# Mutating a nanobody against a BadM/Rrf2 family regulator

The target was a BadM/Rrf2 family transcriptional regulator from Neisseriales.

Target sequence: MQLTLFTDIALKAIMYLKQSSDLVTIDEIAGKFNVPRNHLIKVLNFMVHQKWIGSVRGRNGGLFYNLSSDSLKLGQTIMILENREELLDCDACILHSNCDLRGMLRGAVNAFYDYLDQYTLNDLNGQRTRAFINLLIKE

Starting nanobody, numbered sequentially along the chain: QVQLQESGGGLVQAGGSLRLSCAVSGISISILNLYWYRQAPGKQRELVAIIAEDGAINYADSAKGRFTISRDNTKNTVYLQMDNLKPEDTAVYYCNADDDDDDYWGQGTQVTVSS

Co-folded model of the target and the binder:
């Protein structure tokens, strides 16, 4: 199972912002992640809308981690990121009408998210937790 | 005219608590991003806490778990509750607010934590 680029950028942004003690510009993040600025903006805007991160406008503005997000479950967070365009997944898949195989695959996906829900975003602040997430994301 | 006035600073023993207040006049704090900064002698000014217009909150690592930013829109006042104070928290604390166009600063209030 492979997570989307959208999810990969979002998780990296969460970990980066959690370690920062000041506002972080989009250009700083784009340089660190080596991704096109416009693609990064789409991810960050989604995260601001979810209130996972905060945004301040203006010349001295930037982004910061919203501390209330520490209570968010990791599996739930990743599920939201992966299902933000769920209609495209379901409608394009040849499994759309196959109830038996679709049911088995959905069960496996649910078990994946249920396992990750043992963790919260608060857990994404240690070297051990980062190594674990890297195994799941396959960089 | 927009004015920010800090109060609640002073001298306190290590392990003690202080509550800073920043009374805002001339503009509603409900449309502002609100910050507490501090500056110790010989050091650069650093961000301590932020509460954005939409309610998102964060803290500097040195303050996390000990300090709490809050606001009361009916009193047009932002607060910094500082608990378990340490000598390294000694600094002038500044209230700061901004919106899309303007940046406002208080004059600062001295906090001194003795060992």

All structures and effects on binding described here were computed, and none has been tested by experiment.

## Round 1: I57L/D103R

With I57L/D103R in place, the starting design was predicted to be outperformed as a binder. In CDR2, leucine kept the backbone hydrogen bonds that I57 had made to target N66 and L67, and added packing against L67. In CDR3, D103 had no steady partner, and arginine only grazed target N60. The extra hydrophobic contact seemed the likelier source of the gain, although the mutations were not separated. This design became the template, the best so far and the basis for further mutations.

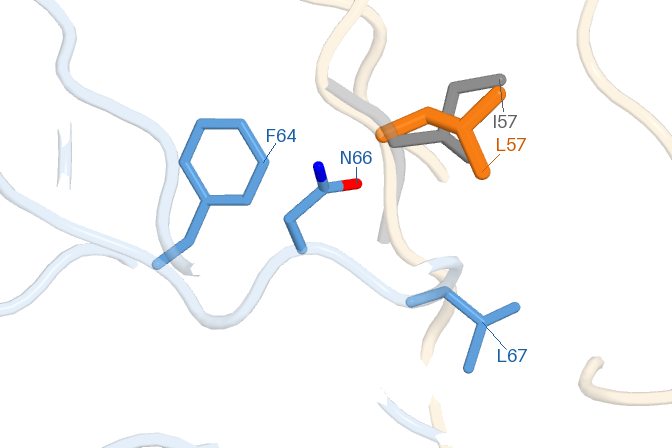
I57L, with the old side chain in gray, the new one in orange, and target F64, N66 and L67 in blue. Only one of the repeated predictions is pictured each time, with dashes for its possible hydrogen bonds; a bond that most other predictions lack is treated as absent in the text.

## Round 2: N33W/Y35F

N33W/Y35F, compared with the template, produced far looser predicted binding and was discarded. In CDR1, N33 had rested against target V56, while Y35 had brushed target L23 and V56. The variant could not be placed reliably, so its contacts were unknown. Tryptophan may have been too large for the space beside the valine, but the missing tyrosine hydroxyl could also have mattered.

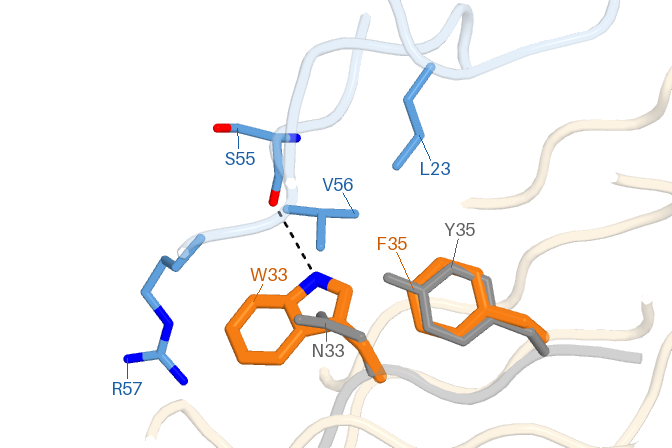
N33W/Y35F with target L23, S55, V56 and R57.

## Round 3: A56G/L57I

Once A56G/L57I was made, the modelled interaction was severely undermined, and the template stood. CDR2's A56 had lain against target F64 and N66, with L57 against target L67. No trustworthy complex emerged for the variant. Glycine removed a contacting methyl group and probably loosened the loop, while isoleucine restored a residue that had lacked leucine's packing. Either could have contributed.

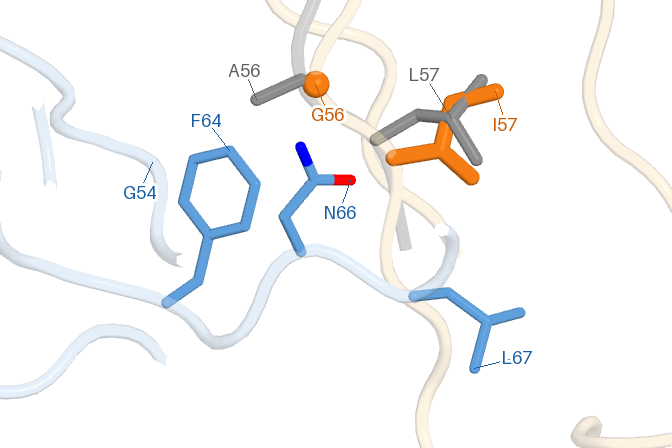
A56G/L57I with target G54, F64, N66 and L67.

## Round 4: D98L/D100S

With D98L/D100S introduced, the template was predicted to remain by far the better binder. Both CDR3 aspartates had made only glancing contacts in the template, D98 with target V56 and D100 with target R57 and G58. Such light contacts did not explain why the variant had no dependable binding mode. Losing negative charge near target R57, which formed a salt bridge with D100 in the starting design, was one possibility.

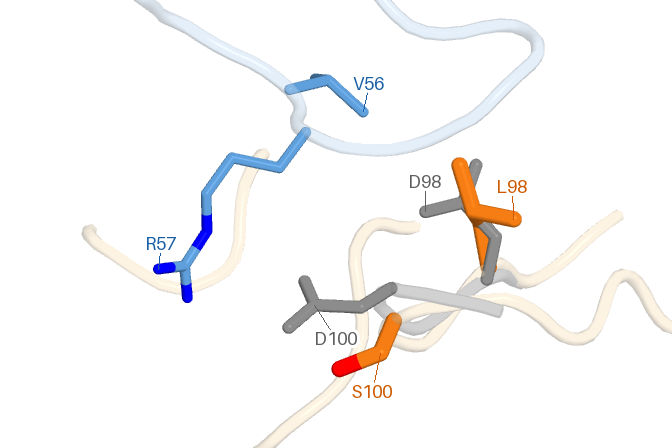
D98L/D100S with target V56 and R57.

## Round 5: I50G

I50G gave much looser computed binding than the template and was dropped. At the start of CDR2, I50 had pressed against the ring of target F64, a good match between a branched hydrocarbon and an aromatic surface. With glycine, the nanobody's position on the target became uncertain. Because this mutation came alone, it showed that the side chain mattered, probably by covering the ring and perhaps by steadying its own strand.

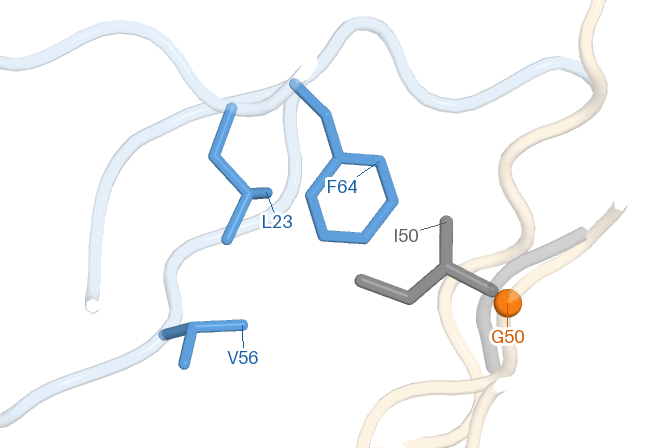
I50G, overlaid on the earlier design's pose, with target L23, V56 and F64.

## Round 6: L57I/R103Y

After L57I/R103Y, the predicted interaction was greatly weakened, so the template was kept. Isoleucine retained the backbone hydrogen bonds to target N66 and L67 but lost the packing against L67. Tyrosine settled against target N60, which arginine had only skimmed, yet that fuller contact did not rescue the pair. As in round 3, the result suggested that leucine's shape suited position 57 better than its beta-branched isomer's, without isolating the effect.

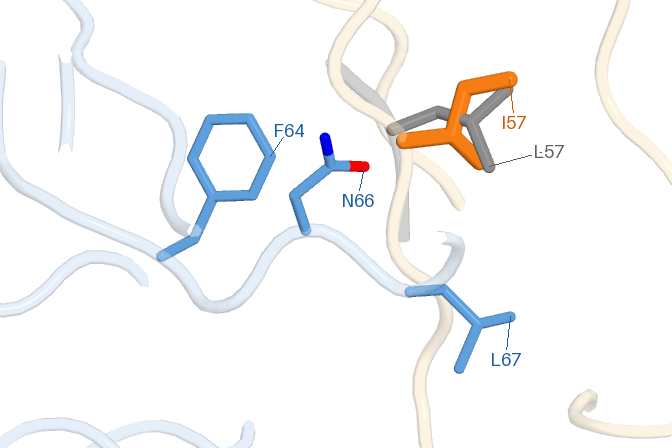
L57I with target F64, N66 and L67.

## Round 7: N58L

With N58L made, the template was expected to be much the better binder and stayed in place. CDR2's N58 had lain against target Y65 and hydrogen-bonded to its backbone. The leucine variant yielded no credible placement. Leucine is close to asparagine in size, but its side chain cannot form hydrogen bonds, so it probably left a polar backbone group on the target without a partner.

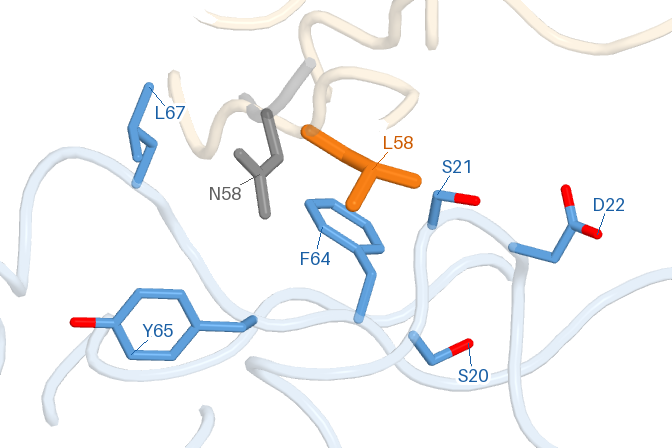
N58L with target S20, S21, D22, F64, Y65 and L67.

## Round 8: N33F/Y59E

N33F/Y59E, set against the template, produced far weaker modelled binding and was not kept. N33 had contacted target V56, and CDR2's Y59 had leaned on target L67. The variant's arrangement was too uncertain to interpret. Glutamate would be a poor replacement for an aromatic ring beside leucine, and phenylalanine may have crowded position 33, as suspected for tryptophan.

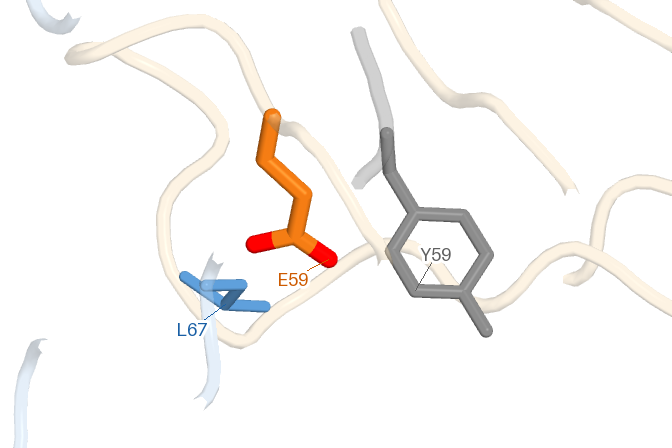
Y59E with target L67.

## Round 9: A56M

Once A56M was made, the predicted interaction was strengthened, and this design became the template. Alanine had reached target F64 and N66; methionine kept both and extended to target K51 and G54. Its long, flexible side chain apparently covered surface that a methyl group could not.

The interface also shifted elsewhere. Binder Y35 came to rest on target L23, and framework Y37 gained packing and a hydrogen bond with target D22, while binder L57 lost its backbone hydrogen bond to target N66. Some of the benefit may therefore have been indirect.

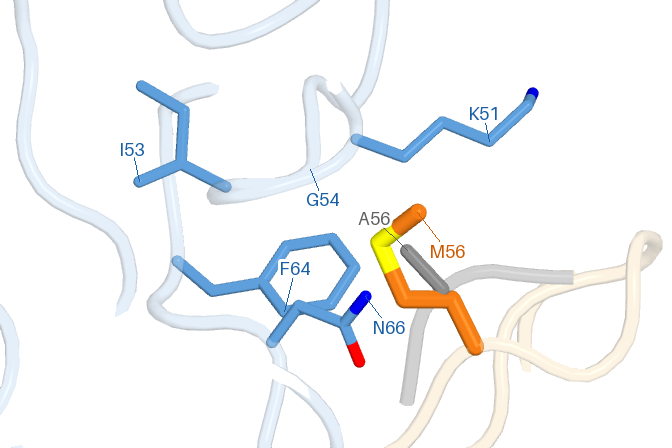
A56M with target K51, I53, G54, F64 and N66.

## Round 10: N58K/Y59V

With N58K/Y59V introduced, the template remained the better predicted binder. Lysine exchanged asparagine's hydrogen bond to the target's Y65 backbone for one to the S20 backbone, and lay along target D22 and F64. Valine scarcely reached target L67, where tyrosine had sat. Binder I50 gained contact with target L23 and binder L57 regained its bond to target N66, but the recent Y35 and Y37 contacts disappeared. The new contacts apparently did not repay those lost.

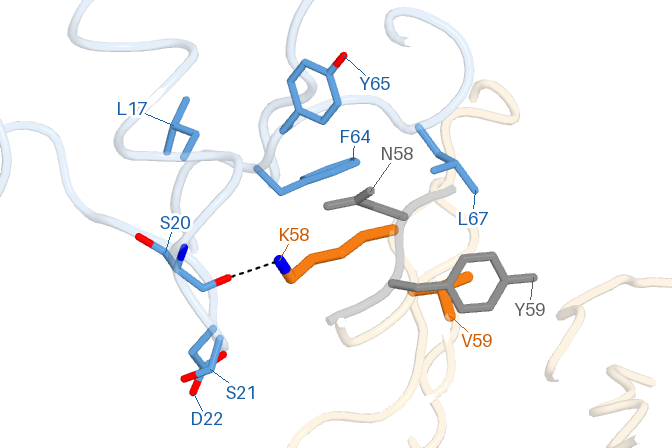
N58K/Y59V with target S20, D22, F64, Y65 and L67.

## Round 11: R103S

R103S, compared with the template, produced roughly equivalent computed binding and was not adopted. In this template, R103 hydrogen-bonded to the backbone of target N60. The shorter serine only brushed that residue, and binder Y37 lost its packing against target D22. The arginine's bond therefore seemed to contribute little, perhaps because water could satisfy the same groups.

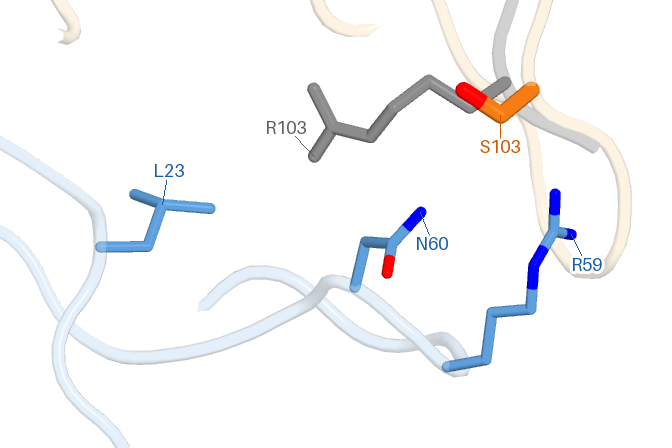
R103S with target L23, R59 and N60.

## Round 12: Y35F/M56R

After Y35F/M56R, the modelled interaction was essentially preserved, and the template was unchanged. Phenylalanine kept the contact with target L23 and added V56. Arginine lay against target K51, F64 and N66, giving up G54 but hydrogen-bonding to the target backbone at V48 and I53.

Binder L57 regained its bond to target N66, whereas framework Y37 let go of target D22 and framework L47 lost a backbone hydrogen bond to target S21. Gains and losses may have cancelled. The tolerance of F35 here also made tryptophan the stronger suspect in round 2.

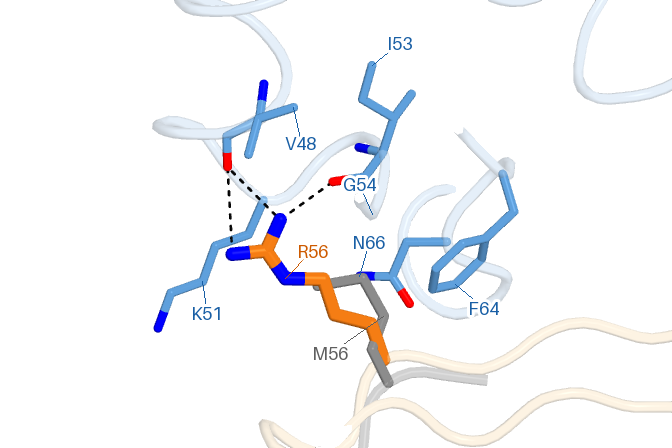
M56R with target V48, K51, I53, G54, F64 and N66.

## Round 13: I50Q/L57M

With I50Q/L57M in place, the template was predicted to bind far better and was retained. I50 had covered target F64, and L57 had held target L67 through both packing and a backbone hydrogen bond. The variant found no convincing orientation. A polar amide beside the phenylalanine ring was a plausible cause, in keeping with I50G, although methionine at 57 could have shared the blame.

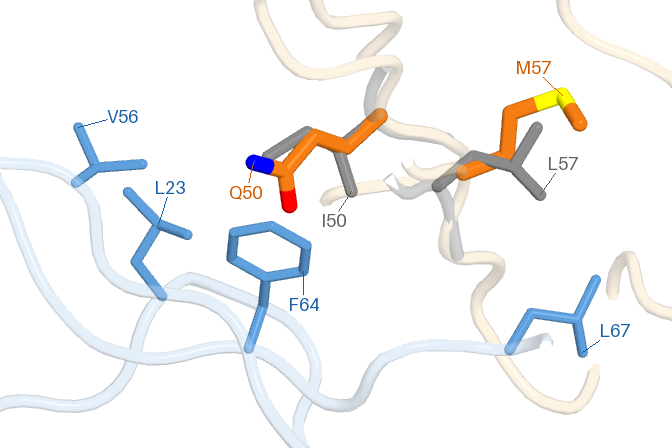
I50Q/L57M, overlaid on the earlier design's pose, with target L23, V56, F64 and L67.

## Round 14: D100Y/R103I

D100Y/R103I gave much looser predicted binding than the template and was set aside. D100 had formed a salt bridge with target R57, and R103 a hydrogen bond with the backbone of target N60. The replacements met the same partners through packing alone. Since serine had been tolerated at 103, losing that hydrogen bond was an unlikely explanation. The lost salt bridge, or the strain of accommodating more hydrophobic residues at this polar patch, seemed more plausible.

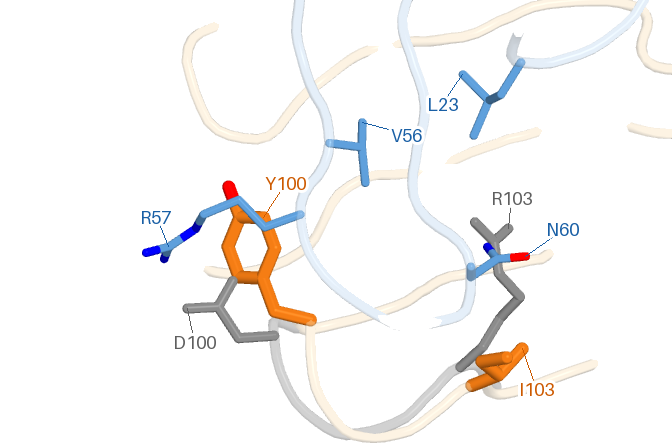
D100Y/R103I with target L23, V56, R57 and N60.

## Round 15: N58I/R103T

Once N58I/R103T was made, the computed interaction was badly undermined, and the template stood. The mutations removed the side chains that bonded to the target backbone at Y65 and N60, and no reliable complex was obtained. Position 103 had already accepted a small polar residue, whereas N58L alone had been very damaging, so a nonpolar residue at 58 was the probable cause.

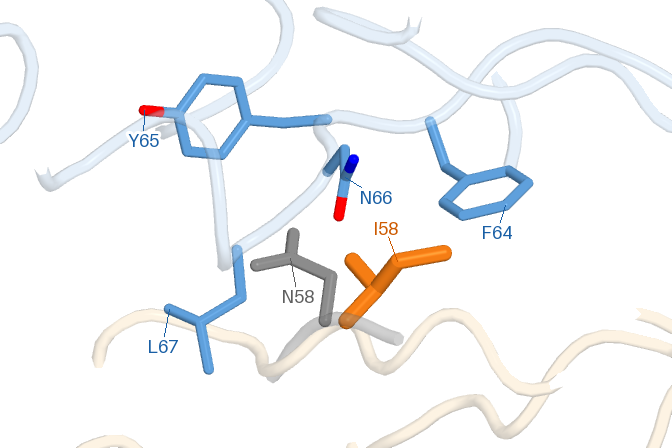
N58I, overlaid on the earlier design's pose, with target F64, Y65, N66 and L67.

## Round 16: Y35M

With Y35M introduced, the template was predicted to be about matched as a binder, and tyrosine stayed. Methionine made only slight contact with target L23, where the ring had rested. Meanwhile, binder L47 closed on that leucine and binder D98 on target V56. These neighbors may have compensated, leaving position 35 fairly forgiving of another sizeable hydrophobic residue.

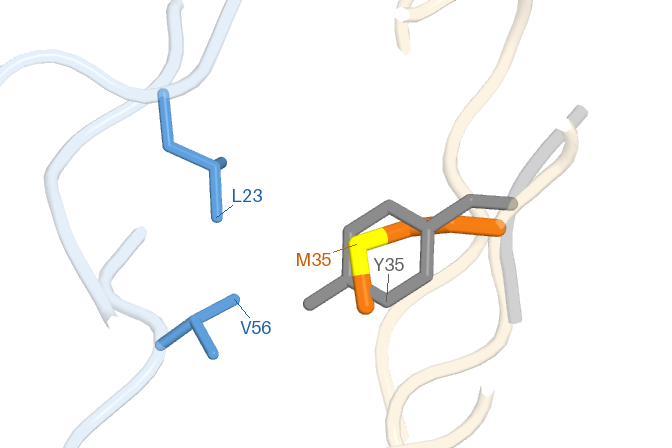
Y35M with target L23 and V56.

## Round 17: N33H/D98S

N33H/D98S, compared with the template, produced tighter predicted binding and became the new template. Histidine lay against target V56 as asparagine had, and serine, like aspartate, only grazed it. Binder D100 actually lost its salt bridge to target R57, so the contacts did not explain the gain. A compact polar ring may have fitted the valine better, or removing a charge beside it may have eased desolvation; neither mutation could be credited alone.

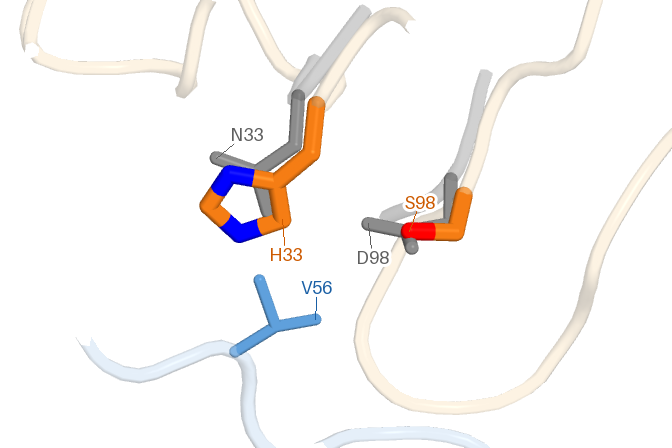
N33H/D98S with target V56.

## Round 18: H33F/M56Q

After H33F/M56Q, the modelled interaction was sharply weakened, and the template was kept. H33 had contacted target V56, and M56 had stretched across target K51, G54, F64 and N66. The variant could not be positioned with any certainty. Every design with phenylalanine or tryptophan at 33 had fared poorly, though always alongside another mutation. Here glutamine also offered less nonpolar surface to target F64 than methionine had.

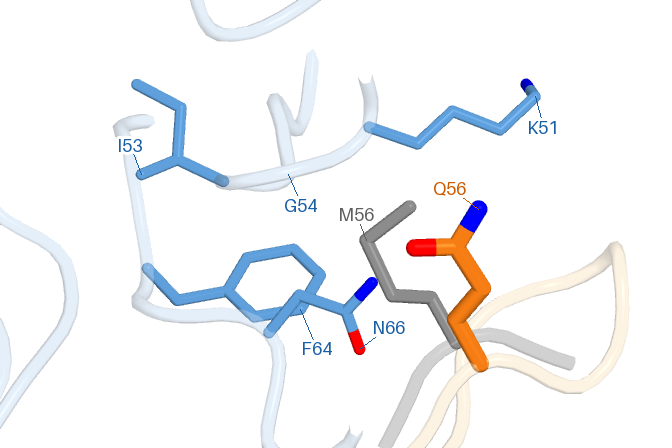
M56Q, overlaid on the earlier design's pose, with target K51, I53, G54, F64 and N66.

## The final design: N33H/A56M/I57L/D98S/D103R

The best design came from round 17 and also carried the mutations of rounds 1 and 9. It was predicted to bind far better than the starting nanobody, with a confidently modelled interface.

Final sequence: QVQLQESGGGLVQAGGSLRLSCAVSGISISILHLYWYRQAPGKQRELVAIIAEDGMLNYADSAKGRFTISRDNTKNTVYLQMDNLKPEDTAVYYCNASDDDDRYWGQGTQVTVSS

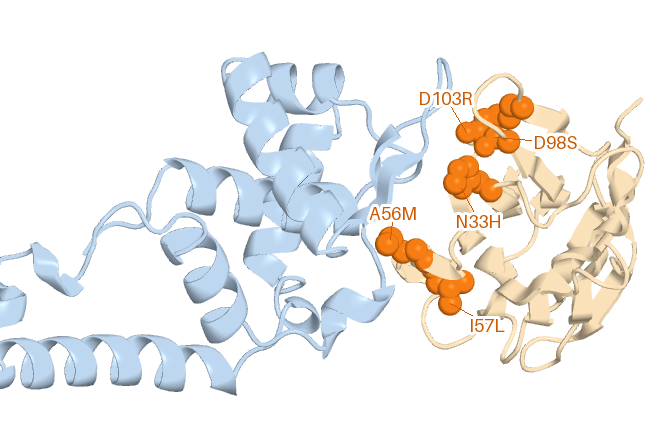
The final complex, with the target in pale blue, the nanobody in pale orange, and side chains that differ from the start as orange spheres.

## What the target wanted from a binder

The predictions favored an interface built on CDR2, laid along target F64 to L67. They favored hydrophobic I50 against target F64, a long side chain at 56, and N58 bonded to the backbone of target Y65. Methionine at 56 was the only isolated gain, though arginine appeared tolerable. L57 and Y59 seemed the best partners tried for target L67, although in the final model L57 held it only through the backbone.

Beside that core, the models favored H33 together with S98 near target V56, a sizeable hydrophobic or aromatic residue at 35, and polar residues at 100 and 103. Framework contacts, never mutated, completed the interface: Y37 and L47 met target D22, L47 bonded to target S21, and D61 and K64 formed salt bridges with target R130 and D70, respectively.

The predictions argued most directly against removing the side chain at 50 or making 58 nonpolar. With less certainty, because the mutations came in pairs, they disfavored phenylalanine or tryptophan at 33, glutamine at 50, glycine or glutamine at 56, isoleucine at 57, glutamate or valine at 59, and hydrophobic replacements in CDR3.